Client: My target is a nonstructural protein from unclassified Microviridae, possibly just one domain of it: MQTKAVSVFDKKTGLYSDPFFVRHLGDALRQWDIVRKNPDTKYGKNPEDFDLFTVGVFDDESGELIKEKPQHIASGV
The starting design is an antibody Fv: VH: QVQLQHSGGGLEQPGGSLRISCAASGFTFSSYDMSWVRQAPGKGLQWVSTIEGGGGETHYADSVRGRFTVSRDTSKNMVYLQMNSLRVEDTALYYCVKIEFRNHFWGQGTLVTVSS VL: DIQMTQSPATLSVSPGETVTLSCRASQSVYEALAWYRHKAGQAPMILVSGASTRASGAPARFSGSGYGTEFTLTITSLQSEDFAVYYCLQILDYPYTFGQGTKVEVK

A model of the two together, with the target as the first chain:
């Protein structure tokens, strides 16, 4: 079974967050919409500073982390 | 380069079976979802099924669930659609598609005709 | 299931005109929307992904906008190859669903 590795890119620092893993990208988009709109999170305080990317795949049968070029899937605003 | 090459279309009678195939190249095949999309004559595009990368979890449109089976052979880089209990309304041009969020890659399509 | 509804069903226009096509989702699909041009006898051509990103190889006259439930595709200065059927597609959740299509035809 494979999960998608998703990371938040901080445009101010130029750094990607530690990835989180989702079965489907729709789940990542829903979760992102919640946090970018929540002013109590760093993402919701300055949502224009952040973008959401896919960065790879994790296979739970083999234990392999398969890297991919970062692919933009959502913006903070 | 992503390339998707179809084979296996043709003519069948209602209630019959047919398998169509798609050969994939230019990417790490086992890691990516592969989809089937069809267009019946005079109709719009309809998503048919997806097989996910890795564990191979499958998803189907309601109109084909229980009759069609999507599968893959990672050693041959092949995606298959096994179509059983065919109906006239399954007549369509069938495309295999690699759907990513930013990039969608389409095969040329193969025609499946179901008629008496 | 997420229903995608396109309008208008048919649009009659002259070459060189600017047109706007609409796509409405029955629930939010966020940015998970693509636009296609489909000419008879060819595979569909992706024009826009992620609601607003022009696809590689798509002519610059195509632009997309929208978020959530309301999306538009704008075609500036229609060319002869643009008289075709256009589809929106949501890829947020299974089943993936297309709109019913907008036919753009010569007046």
């Amino acid at each position: 079974m494979q999960t998608k590795a998703v990371s938040v890119f901080d445009k101010k620092t130029g750094l990607y967050s530690d990835p989180f893993f989702v079965r489907h990208l729709g789940d990542a988009l829903r979760q992102w919409d919640i946090v970018r709109k929540n002013p109590d999170t760093k993402y919701g305080k300055n949502p224009e500073d952040f973008d959401l990317f896919t960065v790879g795949v994790f296979d739970d049968e083999s234990g392999e982390l398969i890297k991919e070029k970062p692919q933009h899937i959502a913006s903070g605003v | 380069q992503v390339q998707l090459q179809h084979s296996g279309g043709g003519l069948e009678q209602p209630g019959g079976s047919l398998r169509i195939s798609c050969a994939a190249s230019g990417f790490t095949f086992s890691s990516y979802d592969m989809s089937w999309v069809r267009q019946a004559p005079g109709k719009g595009l309809q998503w048919v099924s997806t097989i996910e990368g890795g564990g191979g979890e499958t998803h189907y449109a309601d109109s084909v669930r229980g009759r069609f089976t999507v599968s893959r052979d990672t050693s041959k880089n092949m995606v298959y659609l096994q179509m059983n209990s065919l109906r006239v309304e399954d007549t369509a041009l069938y495309y295999c598609v690699k759907i990513e969020f930013r990039n969608h890659f389409w095969g040329q399509g193969t025609l499946v005709t179901v008629s008496s | 299931d997420i229903q995608m509804t396109q309008s208008p069903a048919t649009l009659s226009v002259s070459p060189g005109e600017t047109v706007t096509l609409s796509c409405r989702a029955s629930q939010s699909v966020y940015e998970a929307l693509a636009w296609y041009r489909h000419k008879a006898g060819q595979a569909p051509m992706i024009l826009v992904s992620g609601a607003s990103t022009r696809a590689s190889g798509a002519p610059a006259r195509f632009s997309g906008s929208g978020y959530g439930t309301e999306f538009t595709l704008t075609i500036t200065s229609l060319q002869s190859e643009d008289f075709a059927v256009y589809y929106c597609l949501q890829i947020l959740d299974y089943p993936y669903t297309f709109g019913q299509g907008t036919k753009v035809e010569v007046k």
How does it sit?

Consultant: All structures and outcomes here are computed, with binding judged from the modelled interface rather than measured. Numbering runs sequentially along each chain.

The light chain covers a target helix. Its Tyr30 lies against Leu29, Arg30 and Asp33, its Glu31 and Asp93 form salt bridges with Arg36 and Arg30, and its framework Tyr67 hydrogen-bonds to Asp33 and Arg36. Heavy Glu52 and Glu57 pair with target Arg23, and heavy Asp33 with Lys4. In heavy CDR3, Phe101 rests on target Leu29 and Ile73, while Arg102 hydrogen-bonds to His72.

Client: What does light L92F do in the opening round?

Consultant: It is predicted to be helpful. Leu92, in light CDR3, rests on target Gly26 in the helix. Phenylalanine keeps that contact and adds a backbone hydrogen bond to target His24, while light Tyr96 gains both packing and a hydrogen bond there. Glycine has no side chain, so a flat ring may fit well over it and settle the loop. This becomes the parent, the best design so far.

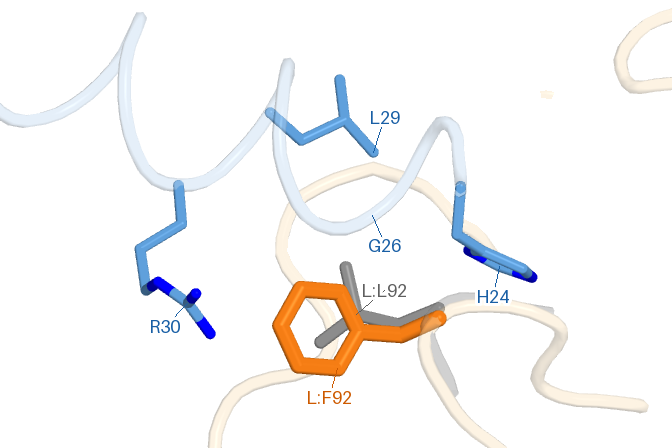
Light L92F near target His24, Gly26, Leu29 and Arg30, with the old side chain gray, the new one orange and target residues blue. In every panel, a dashed line is a polar contact in that particular model; some don't hold up in repeat predictions, and the text doesn't count them.

Client: And heavy G55M?

Consultant: Computed binding goes down. Gly55 in heavy CDR2 only grazes target Met1 and Glu61. Methionine packs against both, but light Tyr67 loses its packing on Arg36. The loop may need glycine's flexibility more than extra contact, and Gly55 stays.

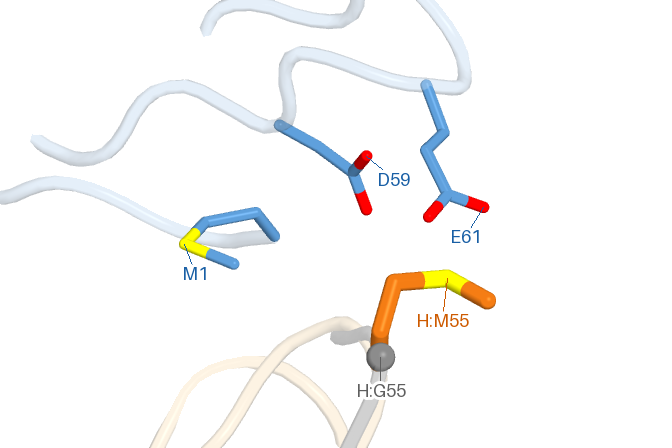
Heavy G55M with target Met1, Asp59 and Glu61.

Client: What about heavy E57K?

Consultant: It scores below the parent. The CDR2 glutamate forms a salt bridge with target Arg23, whereas lysine puts a positive charge beside that arginine. Trading attraction for repulsion is the likely cost, so Glu57 remains.

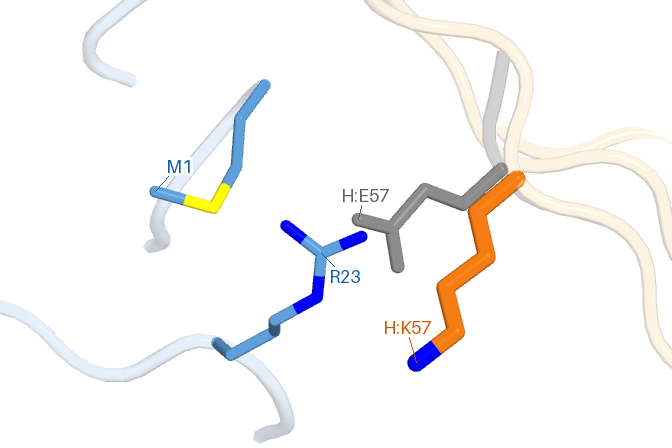
Heavy E57K with target Met1 and Arg23.

Client: Suppose heavy G55N and heavy R102K come together.

Consultant: The calculation disfavors the pair. Asn55 packs against target Met1 and Glu61 and hydrogen-bonds to the Met1 backbone. Lys102 touches target Gln71 and His72 but lacks arginine's hydrogen bonds to His72, and heavy Glu52 loses its bridge to Arg23. Those losses may outweigh the gains, though neither replacement can be blamed alone. Both are dropped.

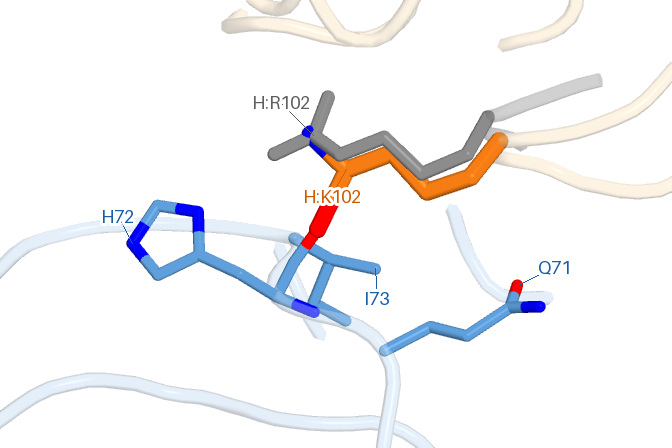
Heavy R102K with target Gln71, His72 and Ile73.

Client: How does heavy N103D fare?

Consultant: It is predicted to be harmless, with no real gain. Either side chain at this CDR3 position only brushes target Gln71, so the new charge seems to have little to act on. The parent keeps Asn103.

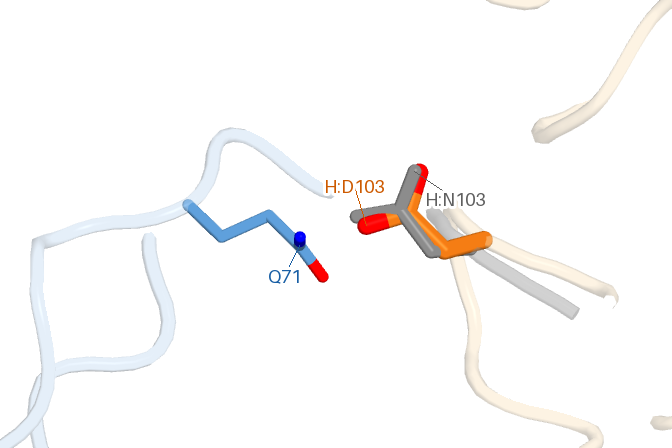
Heavy N103D with target Gln71.

Client: And heavy F101V with heavy R102T?

Consultant: Together they rank about level with the parent. Phe101 reaches target Leu25, Leu29 and Ile73, while the smaller valine touches Thr54 and Ile73. Thr102 gives up the hydrogen bonds to His72 but makes one to Gln71. Heavy CDR1 gains contacts with target Gln2, Asp59 and Ile66, as light Tyr67 lets go of Arg36. The changes appear to cancel, and the parent stands.

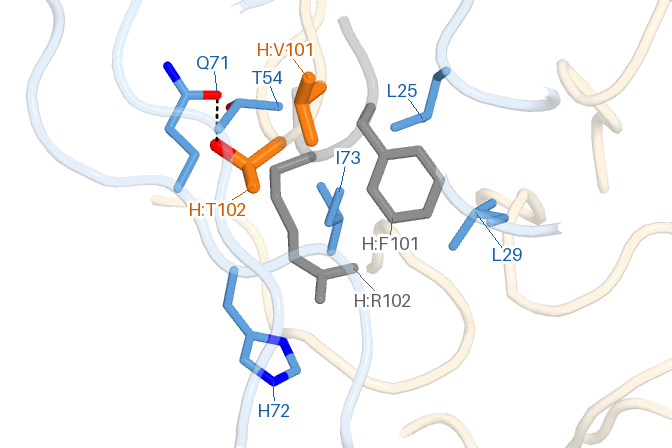
Heavy F101V and R102T with target Leu25, Leu29, Thr54, Gln71, His72 and Ile73.

Client: What happens with light Y30E?

Consultant: Computed binding drops sharply. The CDR1 tyrosine spans Leu29, Arg30 and Asp33 on the target helix, and with glutamate no reliable pose emerges. Plausibly, losing the ring and bringing an acid near Asp33 costs more than Arg30 could repay. Tyr30 stays.

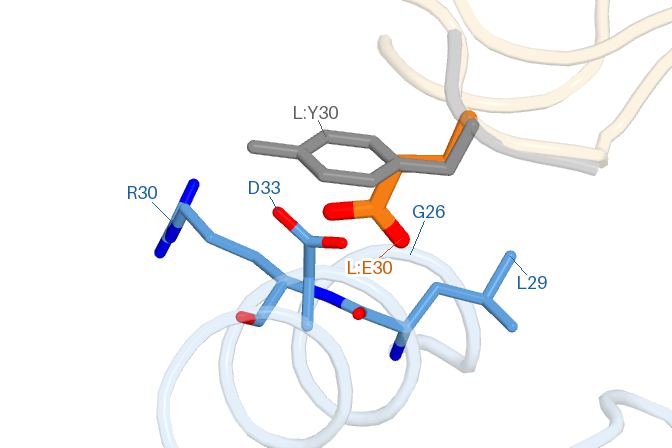
Light Y30E laid onto the parent's pose, with target Gly26, Leu29, Arg30 and Asp33.

Client: And light Y96Q?

Consultant: It ranks far lower and is not kept. Tyr96 in CDR3 both packs against target His24 and hydrogen-bonds to it, while the variant's placement is uncertain. Glutamine can form hydrogen bonds too, which suggests the ring's shape and reach matter.

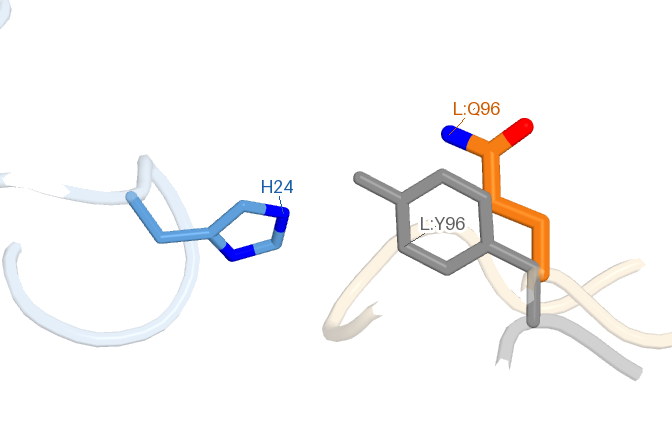
Light Y96Q with target His24.

Client: What about heavy S31V with light F92D?

Consultant: That pair is predicted to be very harmful, so neither carries forward. In the parent, heavy Ser31 skims target Gln2 and Ile66, and light Phe92 covers Gly26. The variant has no dependable pose. Putting a charge where the ring lay is a reasonable suspect, but this round cannot separate the two.

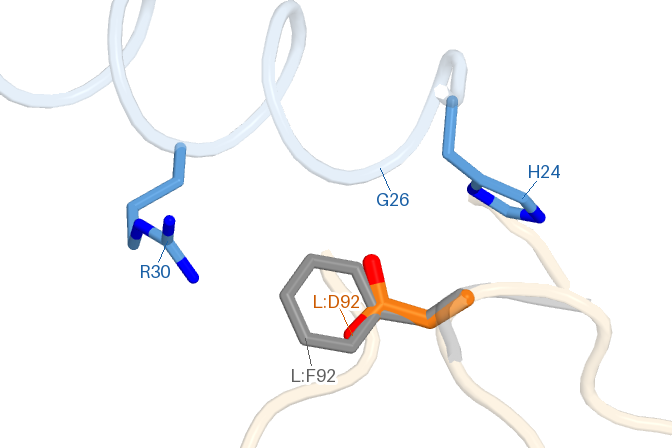
Light F92D laid onto the parent's pose, with target His24, Gly26 and Arg30.

Client: How about heavy Y32H with light S52T?

Consultant: The calculation favors them, and they join the parent. Heavy Tyr32 hydrogen-bonds to target Glu68 in the starting design, but by now only grazes it, as does histidine. Light position 52, in CDR2, has no consistent target contact either way. Light Tyr67 loses its packing on Arg36 here too, so that loss need not be costly. The contacts neither explain the gain nor say which replacement supplies it.

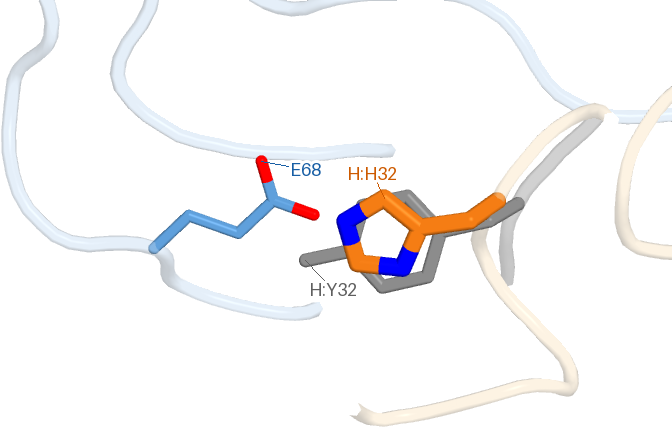
Heavy Y32H with target Glu68.

Client: What does heavy D33E do?

Consultant: Computed binding goes up. Yet the CDR1 aspartate forms a salt bridge with target Lys4, and the longer glutamate makes no lasting target contact. That bridge appears dispensable, though the source of the gain is unclear. Glu33 is carried forward.

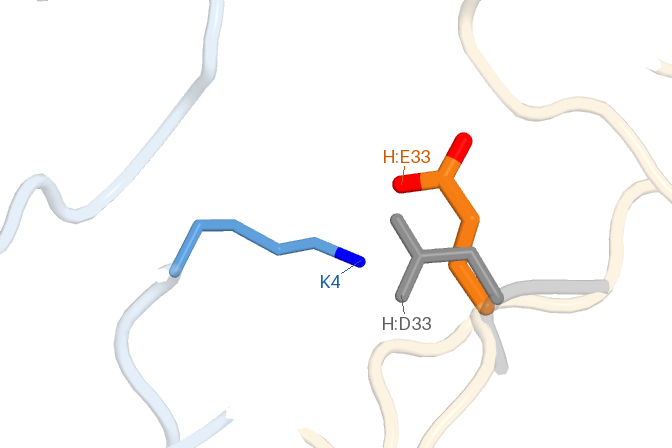
Heavy D33E with target Lys4.

Client: And light Y96R?

Consultant: It scores below the parent. Arginine loses tyrosine's hold on target His24, and light Phe92 loses its backbone hydrogen bond there as well. Heavy Arg102 gains a backbone bond to Gln71, apparently too little to compensate. As with glutamine, a flexible polar side chain seems a poor substitute for the ring, so Tyr96 stays.

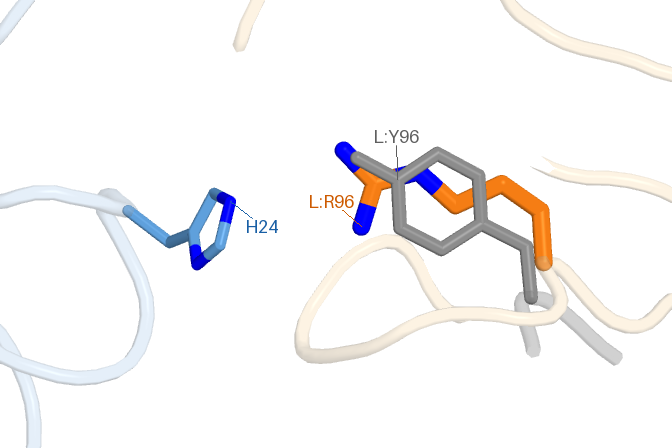
Light Y96R with target His24.

Client: What comes of light A32Y?

Consultant: It is strongly disfavored by the calculation. Ala32 in CDR1 sits just within reach of target Leu29, and the tyrosine variant cannot be placed with confidence. There is probably no room for a ring so close to the helix. Alanine remains.

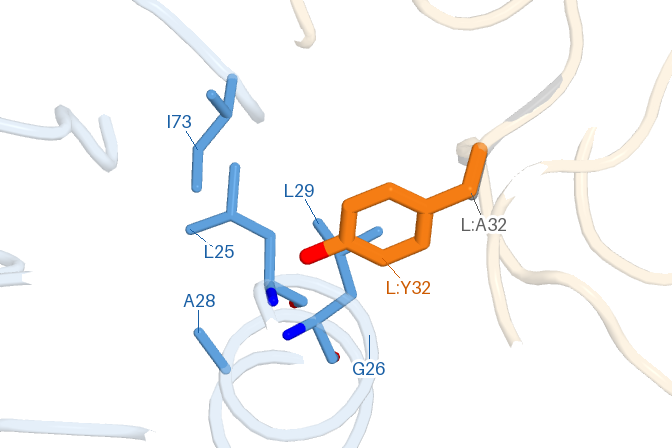
Light A32Y laid onto the parent's pose, with target Leu25, Gly26, Ala28, Leu29 and Ile73.

Client: And heavy E52K?

Consultant: It ranks far lower and is discarded. Glu52 pairs with target Arg23, but the lysine turns up at a different patch, bridging to Asp49 and touching Glu48, near the like-charged Lys12. The bridges from heavy Glu57 to Arg23 and light Glu31 to Arg36 vanish too. Reversing this charge seems to dislodge the whole antibody.

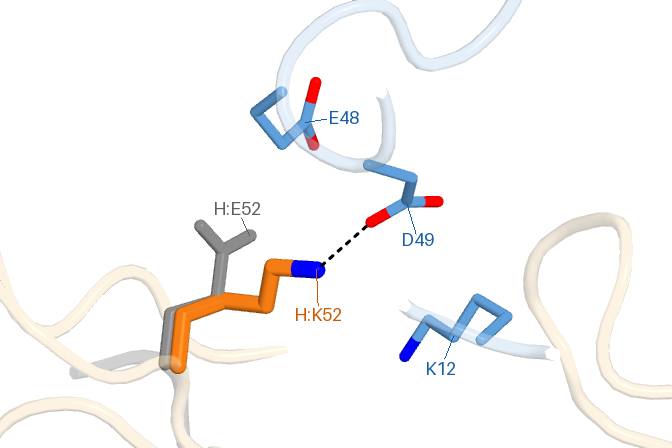
Heavy E52K with target Lys12, Glu48 and Asp49, the parent laid onto the new pose.

Client: What about heavy R102L alone?

Consultant: Computed binding falls steeply, so Arg102 stays. Leucine packs against target Gln71 and makes a backbone hydrogen bond to it, but arginine's bonds to His72 are gone. Since the pair containing threonine holds level and the pair containing lysine does not, a side chain that actually hydrogen-bonds to this strand may be what counts.

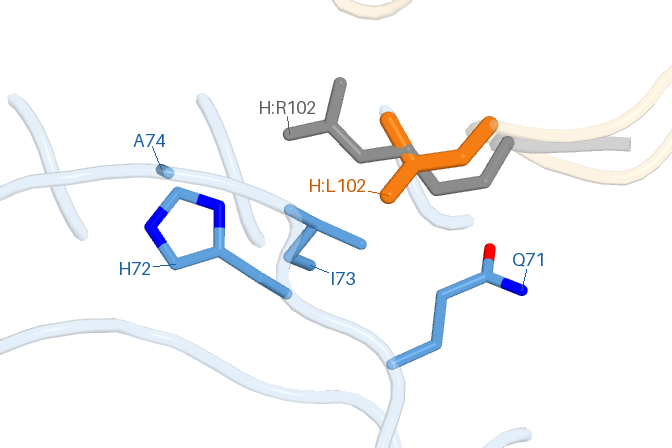
Heavy R102L with target Gln71, His72, Ile73 and Ala74.

Client: How does light F92R do?

Consultant: It scores far below the parent and is set aside. Phe92 lies on target Gly26 and bonds through its backbone to His24, whereas arginine yields no trustworthy pose. With leucine workable and the aspartate-containing pair also faring badly, this spot appears to want a nonpolar side chain.

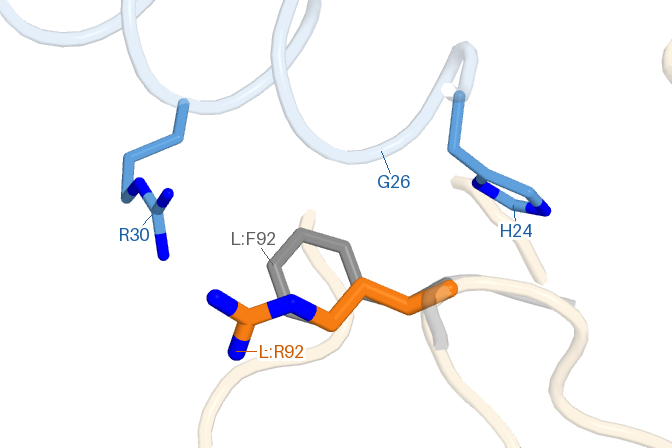
Light F92R laid onto the parent's pose, with target His24, Gly26 and Arg30.

Client: And light Y30D?

Consultant: It is predicted to be very harmful. As with glutamate, the model finds no convincing pose. A short acid presumably cannot replace tyrosine's cover over target Leu29, Arg30 and Asp33, and may repel the last. The parent is unchanged.

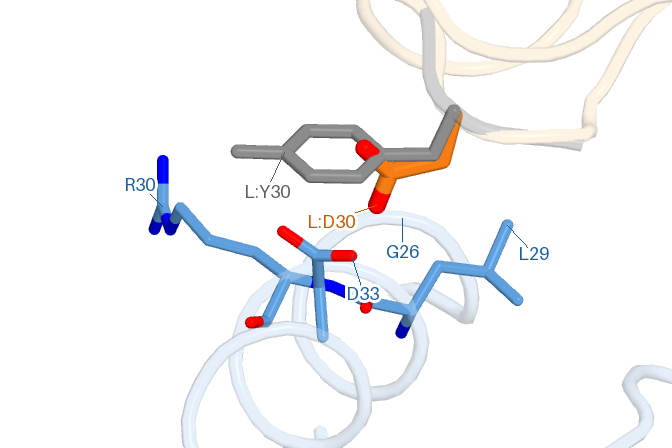
Light Y30D laid onto the parent's pose, with target Gly26, Leu29, Arg30 and Asp33.

Client: What about light Y30W?

Consultant: It ranks far lower, again without a reliable pose, and is not kept. Tryptophan is aromatic and uncharged, so charge cannot explain every loss at this position. The fit against the target helix seems to depend on tyrosine's particular size and shape.

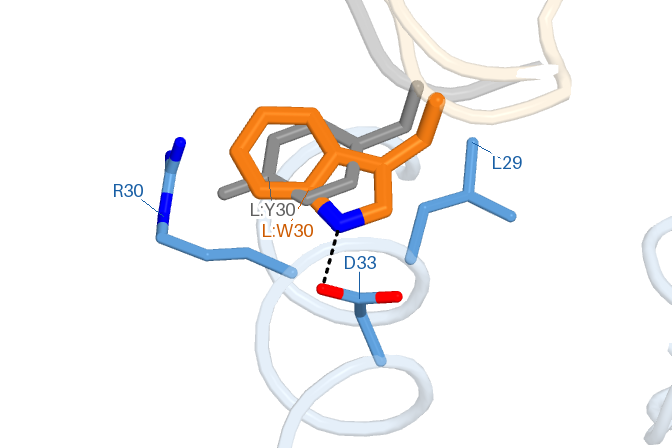
Light Y30W with target Leu29, Arg30 and Asp33.

Client: Which design comes out best overall?

Consultant: The one carrying light L92F and S52T with heavy Y32H and D33E. It ranks far higher than the start in predicted binding, and its modelled interface is confident. Its sequence is: VH: QVQLQHSGGGLEQPGGSLRISCAASGFTFSSHEMSWVRQAPGKGLQWVSTIEGGGGETHYADSVRGRFTVSRDTSKNMVYLQMNSLRVEDTALYYCVKIEFRNHFWGQGTLVTVSS VL: DIQMTQSPATLSVSPGETVTLSCRASQSVYEALAWYRHKAGQAPMILVSGATTRASGAPARFSGSGYGTEFTLTITSLQSEDFAVYYCLQIFDYPYTFGQGTKVEVK

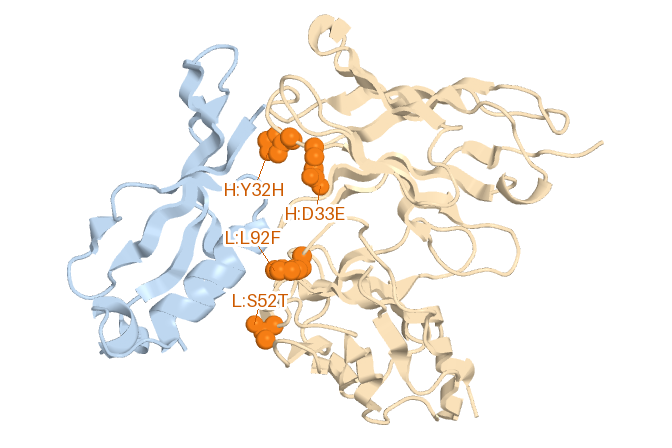
The whole final complex, with the target pale blue, the binder pale orange and side chains that differ from the start as orange spheres.

Client: So what does this target want from a binder?

Consultant: The predictions favor well-fitted rings around the target's helix and the adjoining His24: tyrosine at light 30 across Leu29, Arg30 and Asp33, phenylalanine at light 92 over Gly26, and tyrosine at light 96 against His24. They favor acids at heavy 52 and 57 facing Arg23, and a hydrogen-bonding side chain such as arginine at heavy 102, beside Gln71 and His72.

The final model also has heavy Phe101 on target Leu25, Leu29 and Ile73, light Glu31 and Tyr67 holding Arg36, and light Tyr94 on His24, though no round tests these individually. The salt bridge to target Lys4 appears optional.

The predictions argue against positive charge facing Arg23, charged side chains at light 30, 92 or 96, and leucine at heavy 102. They also discourage extra bulk at light 30 and 32 and favor leaving heavy 55 as glycine, even where a larger residue would touch more of the target.